The target is a bacterial helix-turn-helix transcriptional regulator with the sequence: MTKESGVKFLTIAELARRWRVSKSWVDKAKALHPETLPKYIKIGRLIRFPLDEVIKHEQQSLNWVEGE

The starting nanobody, numbered sequentially along its chain, is: EVQLLESGGGLVQAGDSLRLSCAASGRTFFLKNTGWFRQAPGKEREFVAAIGVIVGITYYADSVKGRFTISRDNAKNTVYLQMNSLKPEDTAIYYCAARSWTSRGSIYRPEGYKYWGQGTQVTVSS

The predicted pose of the binder on its target:
């Protein structure tokens, strides 16, 4: 993960490492059910996940979201 | 298109330990939480423990806190339930269950889980 003033981004490999899953896990999720991943941007062939979106996604995965 | 397979059940004596495993296959990236329920004869399924897939926060029923530990190995798509200091009242069929990103309801209730294993028997004799 490269840290800069302002916005930080994760690569697919960095996201996989953060979640302790394989890169293939993330690739399959992106291909089949992208809604299970944080929002990301494409820069050419590169996929980047803004850290703010990653954190938002993680908060939504917590179990206390009731009633749905 | 998620399959859950429990293993590790058996017959043990009070005070013994046992470790259950739940192996998941299929669309495991779609899972949000994996957990354990148990059902004794003539009783309803009751919550035991659960763990988050991407955020590893754990949840326990009061009756098992301090004795049972849930853990995960995402590389193997497997969740474990380490059961220590077993008592005869822990005797039950233990079911692995999972919630997806589309699941509704409470993590503590069976209705909140979409995928279920076939169950593994745990018998604790005095």
């Amino acid at each position: 993960m490269t840290k800069e003033s302002g916005v930080k981004f994760l690569t697919i490999a960095e996201l996989a490492r953060r979640w302790r899953v394989s890169k293939s896990w993330v690739d399959k999720a992106k291909a089949l059910h992208p809604e299970t991943l944080p929002k990301y941007i494409k820069i050419g062939r590169l996929i980047r996940f803004p850290l703010d979106e990653v954190i938002k996604h993680e908060q939504q995965s917590l179990n206390w979201v009731e009633g749905e | 298109e998620v399959q859950l397979l429990e293993s590790g059940g058996g017959l043990v004596q009070a005070g013994d330990s046992l470790r259950l495993s739940c192996a998941a296959s299929g669309r495991t990236f779609f899972l949000k939480n994996t957990g354990w329920f148990r059902q004794a004869p003539g009783k309803e399924r009751e919550f035991v423990a659960a763990i988050g897939v991407i955020v590893g926060i754990t949840y326990y029923a009061d009756s098992v806190k301090g004795r049972f530990t849930i853990s995960r190995d995402n590389a193997k798509n497997t969740v474990y339930l380490q059961m220590n200091s077993l008592k005869p009242e822990d005797t039950a069929i233990y079911y692995c269950a999972a919630r997806s990103w589309t699941s509704r309801g409470s993590i503590y209730r069976p209705e909140g889980y979409k995928y279920w294993g076939q169950g593994t028997q745990v018998t604790v004799s005095s």

All structures and outcomes here are computed predictions, not assay measurements.

The first trial makes the change Lys32→Arg in the binder's CDR1, where the lysine rests against target Ser61. As far as predicted binding goes, the change is neutral, and Lys32 stays. The variant cannot be placed reliably on the target, so its contacts offer no explanation.

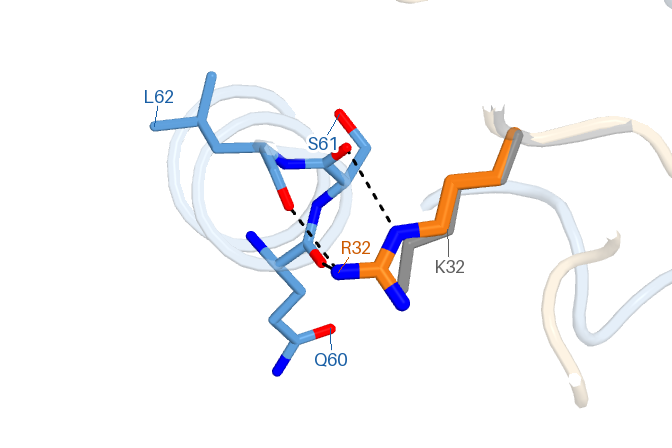
Lys32→Arg beside target Gln60, Ser61 and Leu62, with the old side chain gray, the new one orange and target residues blue. Only one of the repeated predictions is pictured each time, with dashes for its possible hydrogen bonds; the text goes by what most predictions agree on, which may be fewer bonds.

The second trial is Phe30→Trp + Ile54→Val. Phe30 in CDR1 touches target His33 and Thr36, while Ile54 in CDR2 touches target Trp19, Glu58 and Ser61. The computed effect is unfavorable for binding, and both changes are dropped. No dependable structure emerges, and neither change can be blamed alone.

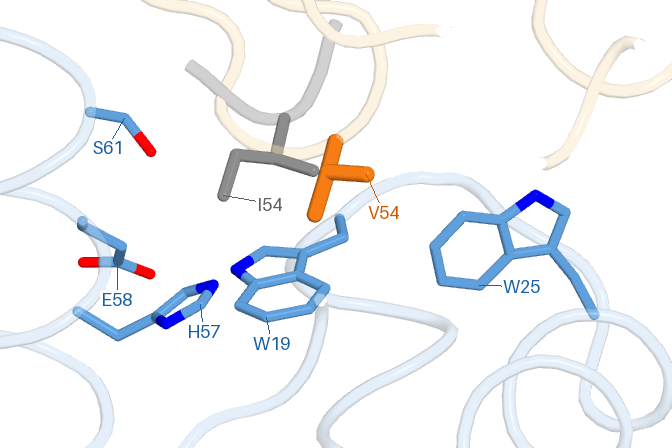
Ile54→Val among target Trp19, Trp25, His57, Glu58 and Ser61.

Val55→Gln alters a CDR2 residue lying against target Glu58 and Leu62. It is a predicted loss for binding, so Val55 remains. The glutamine's placement is uncertain, but a longer, polar side chain may be a poor partner for the target leucine.

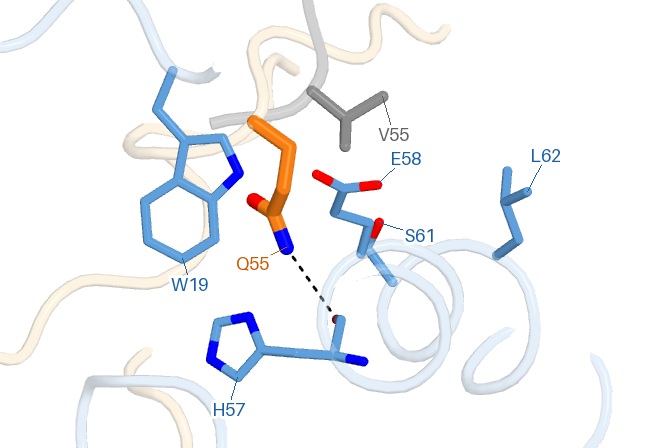
Val55→Gln near target Glu58, Ser61 and Leu62.

Phe29→His replaces a CDR1 ring nestled among target Trp25, Lys28, Ala29, Leu32 and His33. Its modelled effect is to weaken binding, and Phe29 is kept. The new contacts are unclear, though a smaller, more polar ring plausibly covers this largely nonpolar helix face less well.

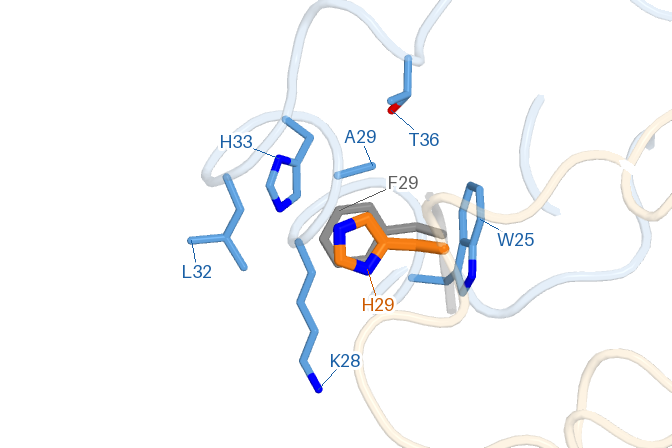
Phe29→His among target Trp25, Lys28, Ala29, Leu32 and His33.

Arg27→Tyr, also in CDR1, replaces an arginine that hydrogen-bonds to target His33. The variant is predicted to bind better than the best design so far, and the change is carried forward. Tyr27 lies against target Leu32 instead, suggesting that covering this hydrophobic side chain with a ring is worth more than the hydrogen bond.

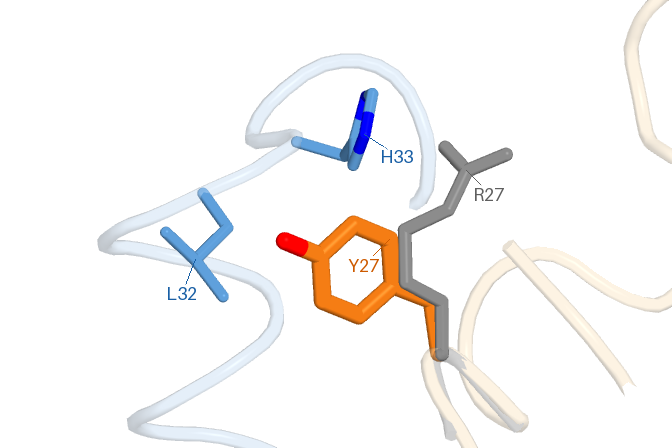
Arg27→Tyr beside target Leu32 and His33.

In CDR3, Ser106→Gln lengthens a residue that only grazes target Trp64, Val65 and Glu66. According to the prediction, it likely has no effect on binding, and Ser106 stays. The glutamine reaches target Glu66 and binder Arg99 meets target Trp64, so added contacts need not mean a better interface.

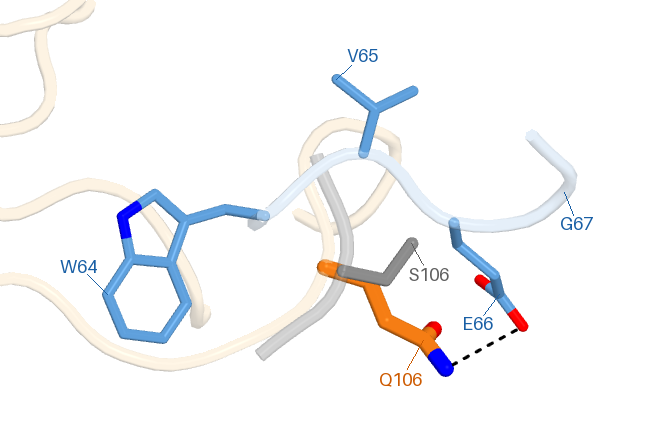
Ser106→Gln alongside target Trp64, Val65, Glu66 and Gly67.

Ile54→Leu reshapes the CDR2 side chain that touches target Trp19, Glu58 and Ser61. For predicted binding, the change is beneficial, and it is adopted. Leu54 keeps the contacts with Trp19 and Ser61 but not Glu58. Since size and hydrophobicity are similar, moving the branch point outward probably improves the fit against the tryptophan.

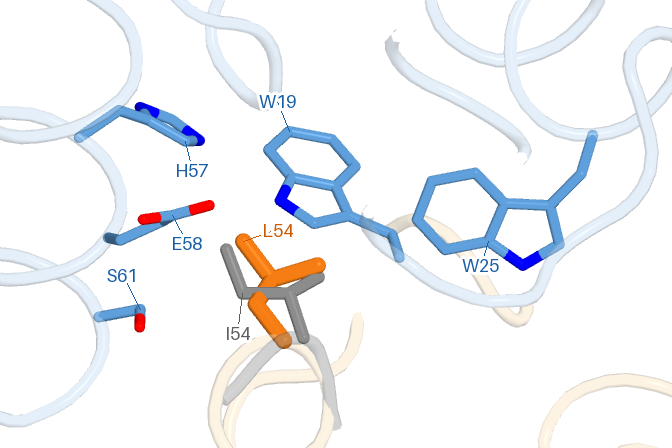
Ile54→Leu among target Trp19, Trp25, His57, Glu58 and Ser61.

Gly52→Asn adds a side chain at a CDR2 position with no consistent target contact. This is a computed gain for binding and joins the design. Asn52 hydrogen-bonds to target Ser61, including its backbone, and leans on target Leu62. Elsewhere, binder Tyr59 meets target Trp64, while binder Trp101 loses a contact with target Gln60. The amide probably helps by anchoring CDR2 to polar groups left available at the end of the target helix.

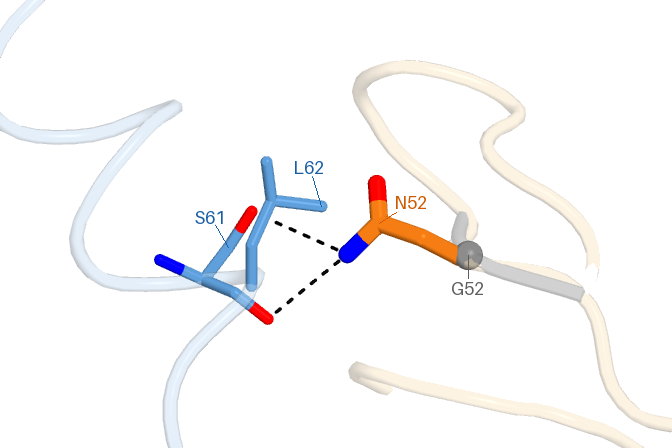
Gly52→Asn beside target Ser61 and Leu62.

Leu54→Met replaces the leucine that now rests on target Trp19. The variant is expected to be a far poorer binder than the best design so far, and Leu54 is retained. No trustworthy arrangement is found for the complex. Methionine is also hydrophobic, so its longer, unbranched and more flexible shape may be the difficulty.

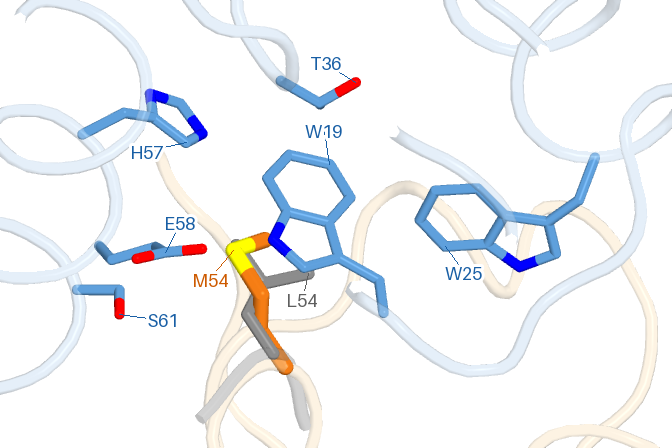
Leu54→Met near target Trp19, Trp25, His57, Glu58 and Ser61.

Trp101→Asn exchanges a CDR3 residue that sits against target Thr36, His57 and Ser61. The prediction is that this greatly diminishes binding, so Trp101 stays. Asn101 only brushes target Glu35 and Thr36. Binder Lys32 loses its hydrogen bond to the backbone of target Asn63, and binder Tyr59 and Arg104 part from target Trp64 and Glu68, respectively. New contacts from binder Thr28 to target Trp25 and binder Asn74 to target Arg20 do not compensate. The broad indole likely bridges two helical segments that a small amide cannot span.

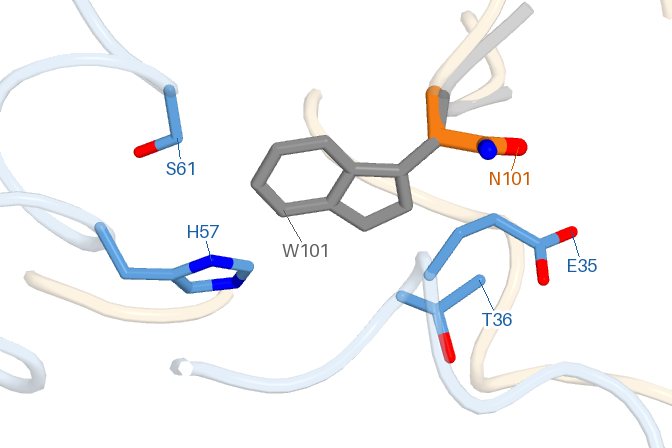
Trp101→Asn among target Glu35, Thr36, His57 and Ser61.

The next trial is Phe30→Leu + Ile57→Val. Phe30 touches target His33 and Thr36, and Ile57 in CDR2 touches target Leu62. In terms of modelled binding, the pair is beneficial, and both changes are kept. Leu30 retains only the His33 contact, and Val57 still meets Leu62. Binder Thr28 gains a hydrogen bond to target Trp25 and binder Asn74 a contact with target Arg20, while binder Arg104 leaves target Glu68. Smaller side chains may let the loops settle more comfortably, but the credit cannot be divided between them.

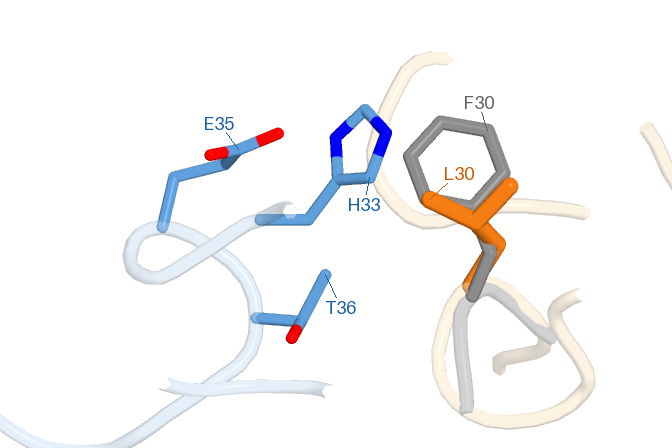
Phe30→Leu beside target His33, Glu35 and Thr36.

Phe29→Asp puts a carboxylate in place of the ring surrounded by target Trp25, Lys28, Ala29, Leu32 and His33. The predicted effect is strongly unfavorable for binding, and the change is discarded. The variant has no reliable bound structure. Aspartate would presumably give up the ring's packing and bring a charge into a site where shedding water is costly.

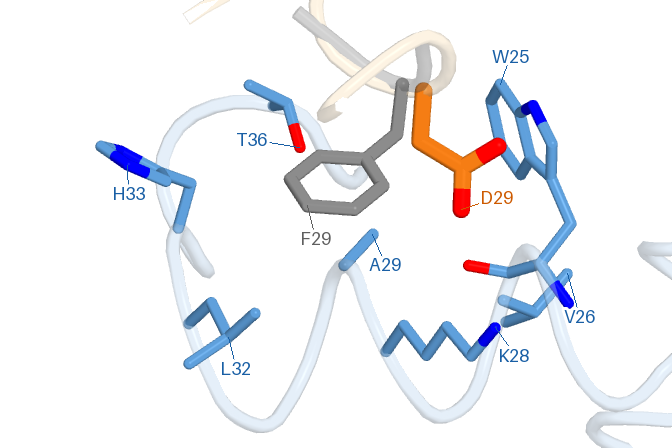
Phe29→Asp, laid onto the earlier design's pose, among target Trp25, Lys28, Ala29, Leu32 and His33.

Leu54→Val shortens the side chain facing target Trp19. It is a modelled loss for binding, and Leu54 remains. Val54 touches target Trp19 and Ser61, and binder Arg104 regains target Glu68, so the contacts alone do not explain the result. Valine may fill the space less snugly than leucine.

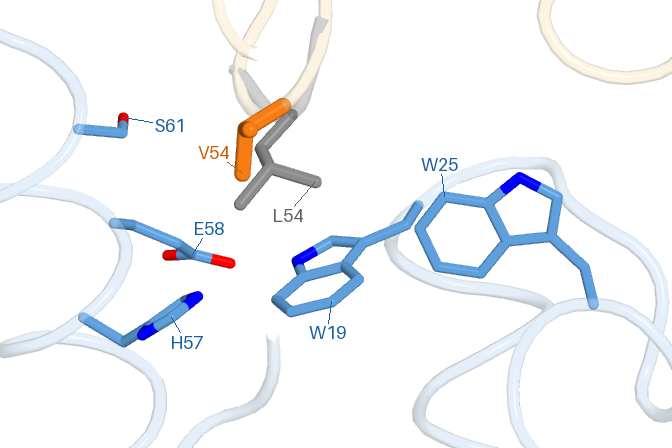
Leu54→Val among target Trp19, Trp25, His57, Glu58 and Ser61.

Tyr59→Arg replaces a CDR2 ring that rests on target Trp64. It is predicted to leave binding as it is, so Tyr59 stays. Arg59 also lies against Trp64, joined by binder Asn33, Asn52 and Val57. Binder Tyr108, however, loses that tryptophan, and binder Lys32 loses its hydrogen bond to the backbone of target Asn63. These gains and losses may roughly cancel.

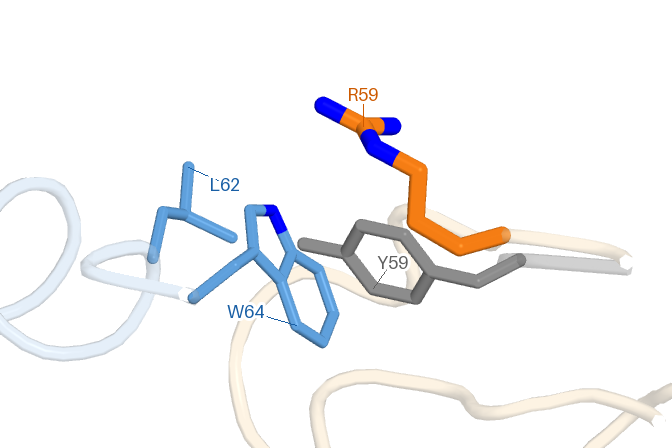
Tyr59→Arg beside target Leu62 and Trp64.

Arg104→Phe alters a CDR3 residue in only glancing contact with target Val65. The variant's computed binding is on par with the best design so far, and Arg104 is kept. Phe104 finds no lasting partner on the target, which suggests that this side chain contributes little here.

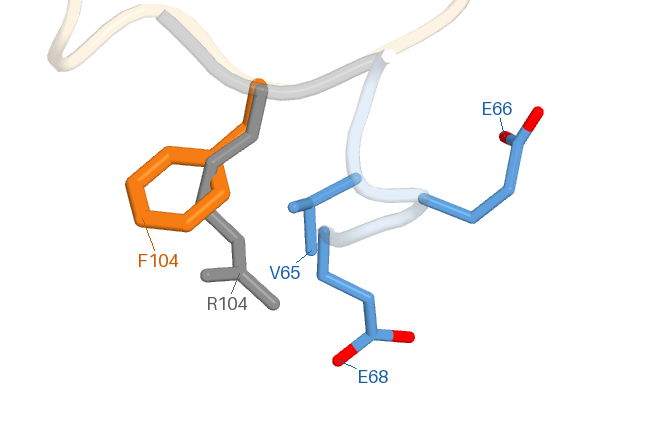
Arg104→Phe near target Val65, Glu66 and Glu68.

Phe29→Ile substitutes a branched aliphatic side chain for the ring that contacts target Trp25, Lys28, Ala29, Leu32 and His33. By the prediction, it sharply diminishes binding, and Phe29 stays. Ile29 keeps these partners except Leu32. Binder Tyr27 also loses target Leu32, and binder Thr28 loses its hydrogen bond to target Trp25. Hydrophobicity alone seems insufficient, and the ring's reach and flat shape may help position the neighboring CDR1 residues.

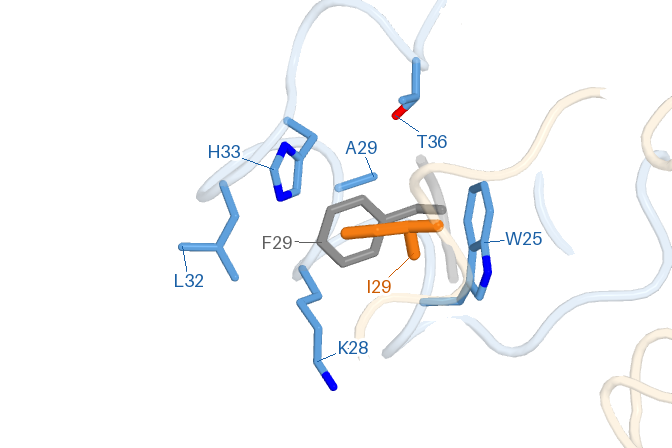
Phe29→Ile among target Trp25, Lys28, Ala29, Leu32 and His33.

The best design overall carries Arg27→Tyr + Phe30→Leu + Gly52→Asn + Ile54→Leu + Ile57→Val. It is predicted to bind far better than the starting nanobody, and its interface is modelled with moderate confidence.

Its sequence is: EVQLLESGGGLVQAGDSLRLSCAASGYTFLLKNTGWFRQAPGKEREFVAAINVLVGVTYYADSVKGRFTISRDNAKNTVYLQMNSLKPEDTAIYYCAARSWTSRGSIYRPEGYKYWGQGTQVTVSS

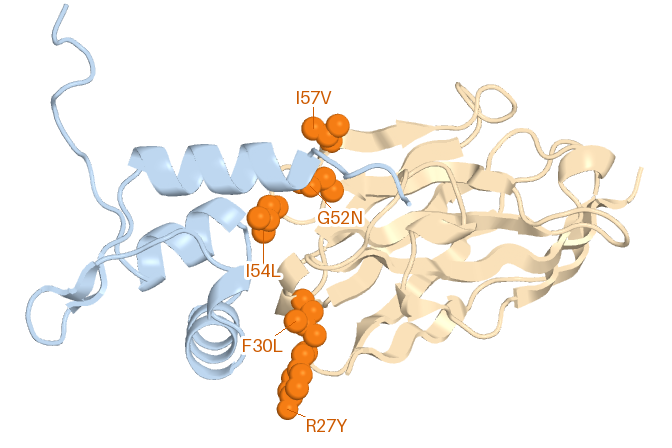
The final complex, with the target pale blue, the binder pale orange and side chains that differ from the start as orange spheres.

Against this target, the predictions favor closely fitted nonpolar side chains on the helices, supported by well-placed hydrogen bonds. The clearest anchors in the binder are Phe29, an aromatic ring on the target face from Trp25 to His33; Trp101, a broad ring across target Thr36, His57 and Ser61; and Leu54, which suits target Trp19 better than isoleucine, valine or methionine does. Around these, they favor tyrosine at binder position 27 against target Leu32, asparagine at 52 to hydrogen-bond with target Ser61, and valine at 55 against target Glu58 and Leu62. Binder Leu30 and Val57 are supported only as a pair.

The predictions argue against polar or charged replacements at binder position 29, against polar amides at 55 and 101, and against treating hydrophobic residues as interchangeable at 29 and 54. The changes tried at binder positions 32, 59, 104 and 106, near the target's C-terminal loop, bring no clear gain in predicted binding, even where they add contacts.